# Tuning a minibinder against a cyanovirin-N homolog

The starting design is a 93-residue minibinder that lays its β-sheet against the cyanovirin-N homolog from *Tuber borchii*, mostly over loops. All structures and effects on binding here are computed predictions, not measurements.

Target: MSYADSSRNAVLTNGGRTLRAECRNADGNWVTSELDLDTCIGNPNGFLGWGMQNFSHSSEDIKLEEGGRKLTCRPKTVDGGFRERQGIDLNRIQNVNGRLVFQ

Starting design: DKEEKLERVKKILEEEGIEIDENEAGDRPKVLMVKAGKKTLAIELMKDGSLKVMPVRPPEDEEELRELLSKLGFSEEEIEEAIEEAEKAEKLQ

Co-folded model of the target and the binder:
């Protein structure tokens, strides 16, 4: 399951580090919510990983794809190069009563 | 098929209770991000159907990492190459 199943108008802000979407809450109302992805995604040596931090500090060209279901970018490796475009499925982000949360 | 080895690795990791996340971007090869305690590694499905493993953080207990990779079916040569690459990456930080 993904936040995208119950959210709309997903975009990235702040240079790609912040996910913003209108999330449907328990009352059926749409609530704007933001999640700083640098709190839950990292760049371990050119791979994207959950439960880590600060991926945006070492990644270029950060985009949402597939209607907000995937985050892609060009992450830097420790040797100073960039890996080809990598993606991470945003299936660890849920809409909990109108709030984007990492779970 | 090309994905059979990856699916077998996923099954072993799941049977061991090891947390995994599967990453892909459109038409790109699949990557498993594997979190086994304090060990973090990436397993990438290459275009030729082979798997490449990279410990993305140097292991505190190298022997535990070697045992895990052996359980997953990697050869001693593949394991040595992965550890050497992780050590090189650490020195560059």
């Amino acid at each position: 399951m993904s936040y995208a199943d119950s959210s709309r108008n997903a975009v990235l802000t702040n240079g790609g580090r912040t996910l913003r979407a209108e999330c449907r809450n328990a009352d059926g109302n749409w609530v704007t919510s933001e999640l700083d992805l640098d709190t839950c995604i990292g760049n371990p040596n050119g791979f994207l990983g959950w439960g880590m931090q600060n991926f945006s500090h070492s990644s270029e060209d950060i985009k949402l794809e597939e209607g907000g279901r995937k985050l892609t970018c060009r992450p830097k490796t420790v040797d100073g190069g960039f890996r080809e475009r990598q993606g991470i499925d945003l299936n660890r982000i849920q809409n909990v009563n109108g709030r984007l949360v990492f779970q | 098929d090309k994905e059979e080895k990856l699916e077998r690795v996923k099954k072993i990791l799941e049977e061991e209770g090891i947390e995994i996340d599967e990453n892909e971007a459109g038409d790109r090869p699949k990557v498993l991000m594997v979190k086994a305690g304090k060990k973090t590694l990436a397993i990438e499905l290459m275009k030729d159907g082979s798997l490449k493993v990279m410990p993305v953080r140097p292991p505190e207990d190298e022997e535990e990492l070697r045992e895990l990779l052996s359980k997953l079916g990697f050869s001693e040569e593949e394991i040595e190459e992965a550890i050497e690459e992780a050590e090189k990456a650490e020195k560059l930080q």

The binder's Val31, Met33, Ala42 and Val56 gather around target Phe47. Along its first strand, Glu19 and Asp21 form salt bridges with target Arg92, Asn23 hydrogen-bonds to the backbone of target Leu48, and Glu24 pairs with target Lys70. Its C-terminus rests on target Val78 and Asp79.

## Trial 1: D21V/A25T/A42R

Against this target, D21V/A25T/A42R is predicted to be strongly unfavorable. No reliable pose emerges, so only the old contacts offer clues. Valine cannot keep the salt bridge to target Arg92, and arginine puts a long, charged chain where alanine met target Phe47. Either could be responsible, as could A25T.

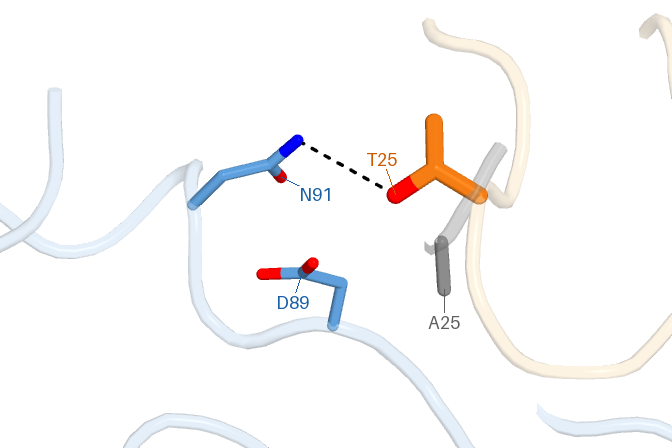
A25T near target Asp89 and Asn91, with the old binder laid onto the new pose (old side chain gray, new orange, target residues blue). The close-ups each come from a single predicted structure, whose polar contacts are dashed; a bond that most other predictions lack is treated as absent in the text.

## Trial 2: A25N/R28D/A42L/L92F

With A25N/R28D/A42L/L92F on the binder, predicted binding falls far below the running best, still the starting design. Again the placement is uncertain. R28D reverses a charge that paired with target Glu84, while A42L and L92F add bulk beside target Phe47 and Val78, respectively. Repulsion and crowding are both plausible.

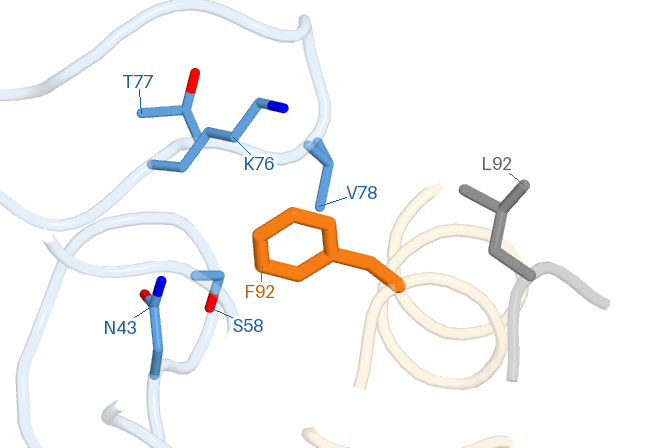
L92F near target Lys76, Thr77 and Val78, with the old binder laid onto the new pose.

## Trial 3: E19Y/E24W/A25M/Q93F

Carrying E19Y/E24W/A25M/Q93F, the binder is essentially unchanged in predicted binding, and the running best stands. Two salt bridges disappear. In exchange, binder Tyr19 hydrogen-bonds to target Arg92, and binder Trp24 lies against target Lys70, Thr72 and Gly87. The methionine meets target Gln86, and the phenylalanine keeps contact with target Val78. Gains and losses may cancel.

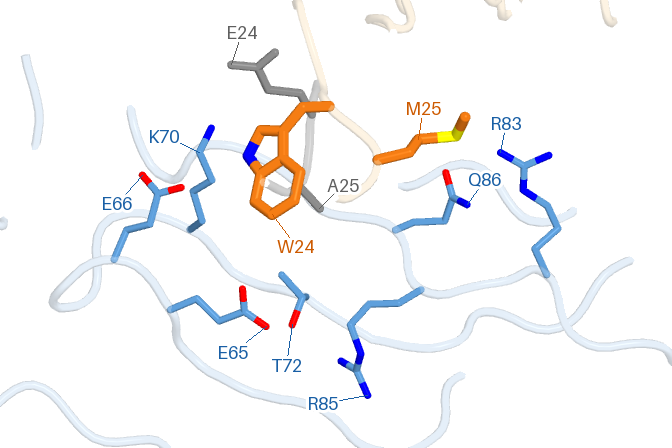
E24W and A25M with target residues including Lys70, Thr72 and Gln86.

## Trial 4: D21E/N23V/A25Y/M33Y

D21E/N23V/A25Y/M33Y has little predicted effect on binding to the target and is not kept. The binder sits differently: its positions 21, 23 and 33 lose their contacts, while its Tyr25 nestles against target Phe47, Leu48, Gly49 and Ile88. That broad aromatic contact may offset the losses.

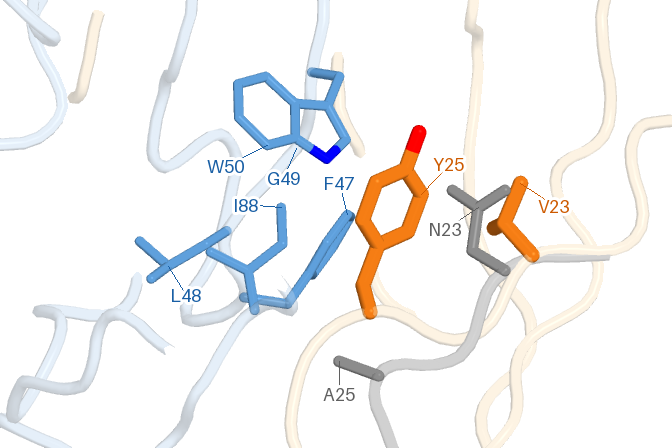
A25Y and N23V near target Phe47, Leu48 and Ile88, with the old binder laid onto the new pose.

## Trial 5: V56L

With V56L on the binder, predicted binding rises far above the running best, and the change is carried forward. This loop residue touches target Pro44 and Phe47 both before and after. Leucine reaches one carbon further and probably fills that hydrophobic space more snugly. Elsewhere, binder Ala25 settles against target Gly87, and binder Glu24 loses its salt bridge to target Lys70.

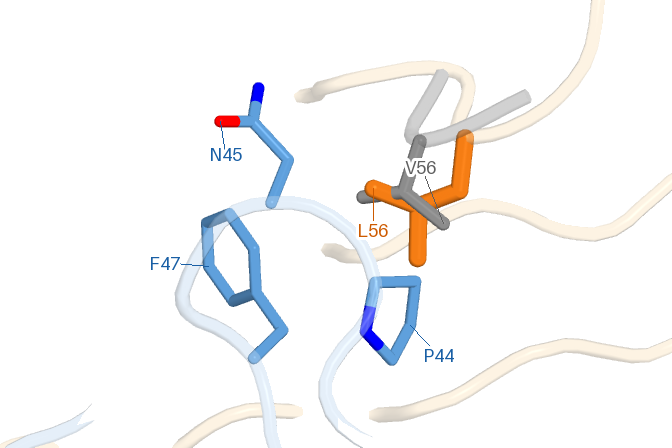
V56L with target Pro44, Asn45 and Phe47.

## Trial 6: L6F/E24D/R28G/P29H

Carrying L6F/E24D/R28G/P29H, the binder is impaired in predicted binding relative to the running best. Binder Arg28, which by now pairs with target Glu65 and leans on target Arg85, loses both contacts as glycine. That may outweigh the hydrogen bonds from binder His29 to target Glu84 and Gln86. The binder's Asp24 retains a backbone hydrogen bond to target Lys70, and its Phe6 makes no lasting contact.

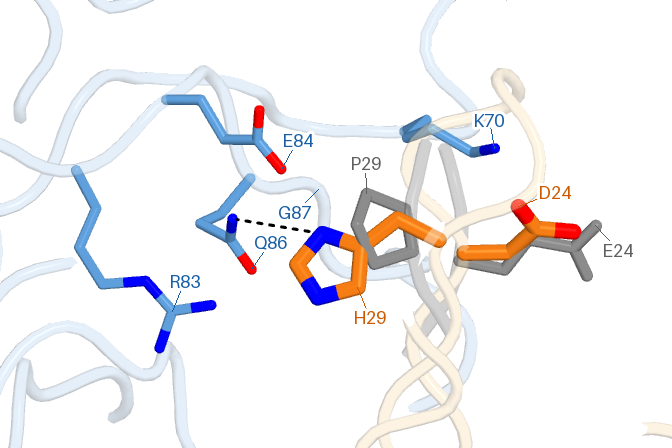
P29H and E24D with target residues including Lys70, Glu84 and Gln86.

## Trial 7: N23V/R28S/V34L

For target binding, N23V/R28S/V34L is modelled as strongly unfavorable, with no dependable pose. Valine cannot make the asparagine's hydrogen bond to target Leu48, and serine lacks the arginine's reach and charge. N23V is tolerated in trial 4, but in another pose and with binder Tyr25 possibly compensating. Binder Val34 has no stable target contact to lose.

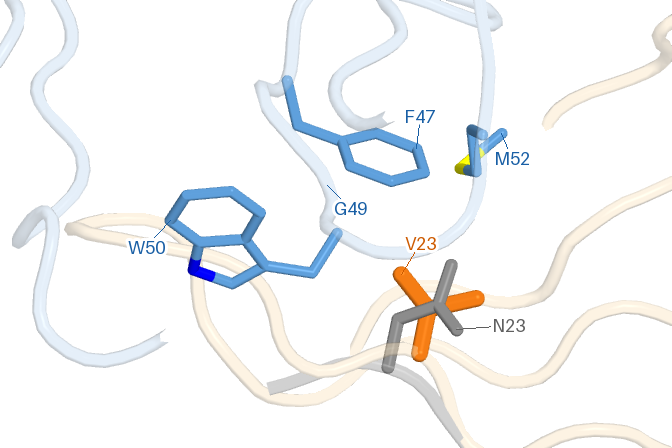
N23V near target Phe47, Gly49, Trp50 and Met52, with the old binder laid onto the new pose.

## Trial 8: E19Q/G26L/A89I/Q93D

With E19Q/G26L/A89I/Q93D on the binder, computed binding is down from the running best. Neutral Gln19 on the binder gives up the salt bridge to target Arg92, and the terminal aspartate lets go of target Val78. The leucine gains contact with target Arg85, apparently too little to compensate, while the isoleucine finds no regular partner.

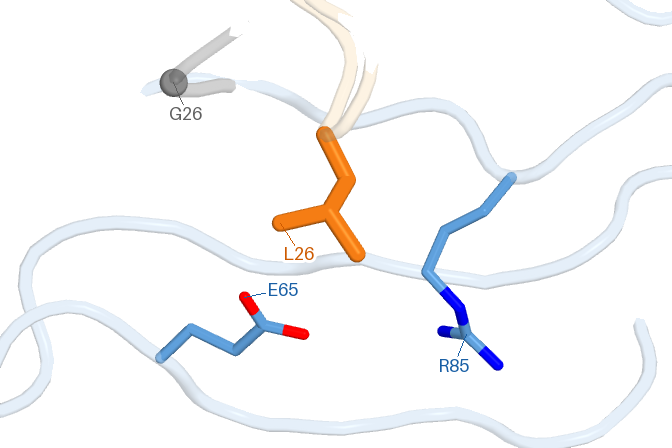
G26L near target Glu65 and Arg85, with the old binder laid onto the new pose.

## Trial 9: R28G/P29G/E87K

Carrying R28G/P29G/E87K, the binder is expected to bind less well than the running best. It loses the arginine's contacts with target Glu65 and Arg85 and the proline's with target Glu84. Two adjacent glycines may also loosen the loop, making it costlier to order on binding. Binder position 87 engages the target in neither form.

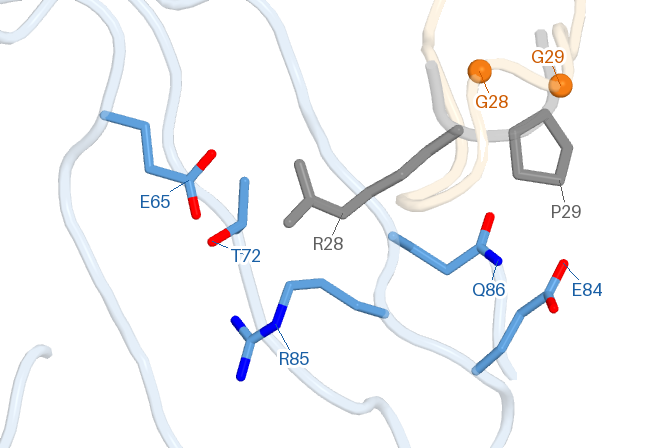
R28G and P29G with target residues including Glu65, Glu84 and Arg85.

## Trial 10: T40I

Against the target, T40I is predicted to be strongly unfavorable. Binder Thr40, on the third strand, only grazes target Met52. With isoleucine, the pose changes and even that touch is gone. This one change causes the drop, though so faint a contact does not explain its size.

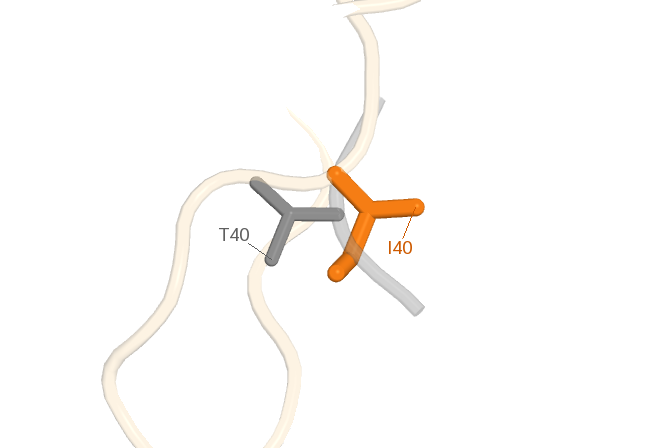
T40I, with the old binder laid onto the new pose and no target residue close enough to draw.

## Trial 11: R28G/T40I/E77K

With R28G/T40I/E77K on the binder, predicted binding is far below the running best, and no trustworthy pose remains. T40I could suffice, given trial 10, though removing the arginine's bridge to target Glu65 may contribute. Binder Glu77, in the third helix, has no lasting target contact beforehand.

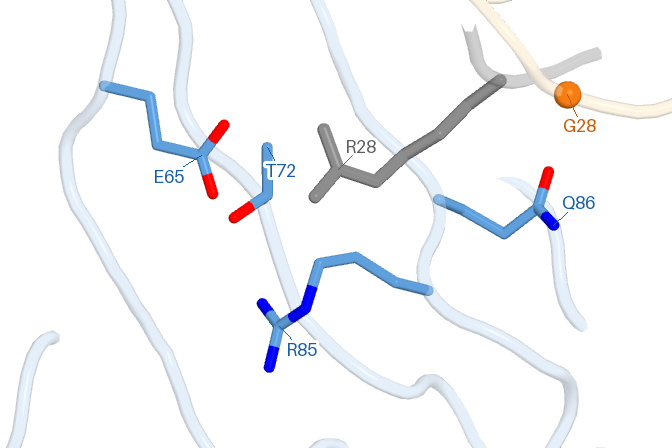
R28G with target Glu65, Thr72, Arg85 and Gln86.

## Trial 12: P29Q/M54H/E67K/E90A

Carrying P29Q/M54H/E67K/E90A, the binder is improved in predicted binding and becomes the running best. Its His54, on the fourth strand, rests against target Phe47 as methionine did, and a flat ring may suit that aromatic partner better. Binder Gln29 only brushes target Glu84, and both helix changes lie outside the contacts. Binder Glu24 regains its bridge to target Lys70 and adds a backbone hydrogen bond with target Gly87, while binder Glu44 loses its bridge to target Arg83. No single change can take the credit.

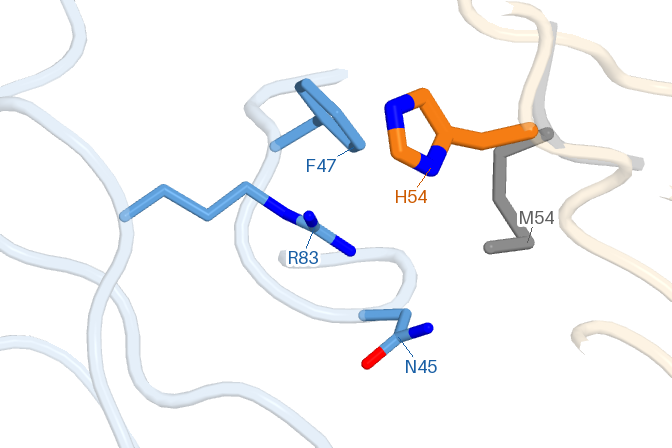
M54H with target Asn45, Phe47 and Arg83.

## Trial 13: R28G/T40I/E77K

On the new running best, R28G/T40I/E77K has little predicted effect and is not kept. These are the changes of trial 11, but binder Arg28 now has no stable contact to lose, and binder Ile40 sits against target Met52. The lysine makes no lasting contact. The cost of a change evidently depends on the surrounding sequence.

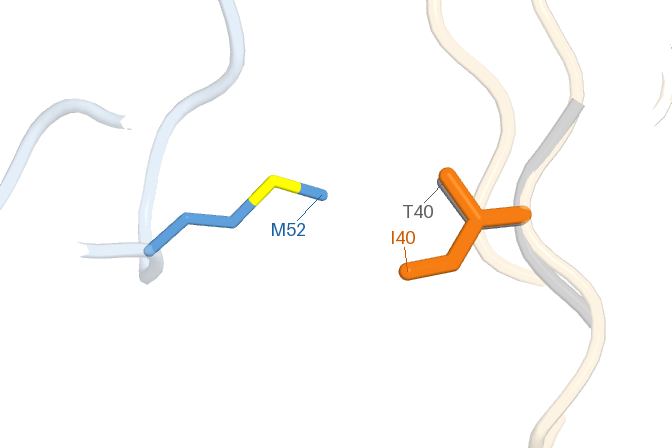
T40I with target Met52.

## Trial 14: D27E/P55V/E63A

With D27E/P55V/E63A on the binder, predicted binding edges slightly above the running best, and all three changes are kept. None of these positions holds a target contact before or after. A salt bridge appears between binder Glu85 and target Arg83, so the small gain may be indirect.

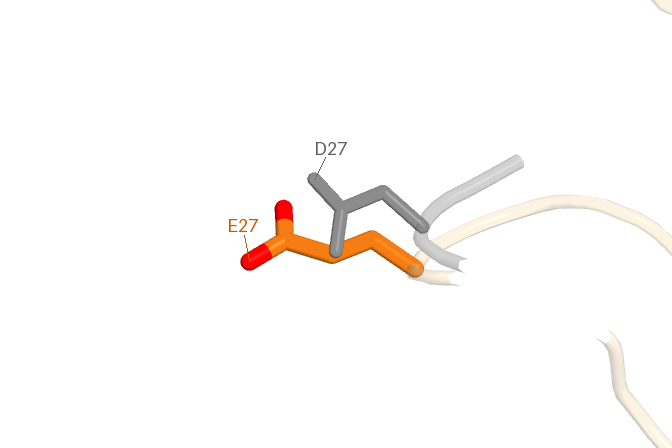
D27E, with no target residue close enough to draw.

## The final design

The overall best combines V56L, P29Q/M54H/E67K/E90A and D27E/P55V/E63A. It is predicted to bind far better than the start, with a confidently modelled interface.

Final design: DKEEKLERVKKILEEEGIEIDENEAGERQKVLMVKAGKKTLAIELMKDGSLKVHVLRPPEDEAELRKLLSKLGFSEEEIEEAIEEAEKAAKLQ

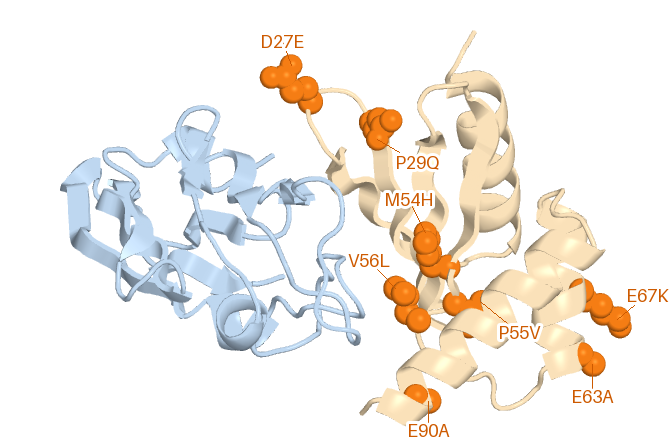
The whole final complex, with the target pale blue, the binder pale orange and side chains that differ from the start as orange spheres.

## What this target wants from a binder

The predictions favor close packing around target Phe47, supplied by binder Val31, Met33, Ala42, Glu44, His54 and Leu56. Leucine at 56 is the one gain traced to a single change.

They also favor a polar first strand: acids at binder positions 19 and 21 for target Arg92, asparagine at 23 for the target's Leu48 backbone, and glutamate at 24 for target Lys70. Variants with aromatics along this strand only break even. At the edges, binder Lys35 hydrogen-bonds to the target's Trp50 backbone, and binder Leu92 and Gln93 cover target Val78.

The predictions argue against bulk at binder position 42, although it is only tried alongside other changes. Isoleucine at 40 and removal of binder Arg28 are risky, being tolerated only in the background created by trial 12.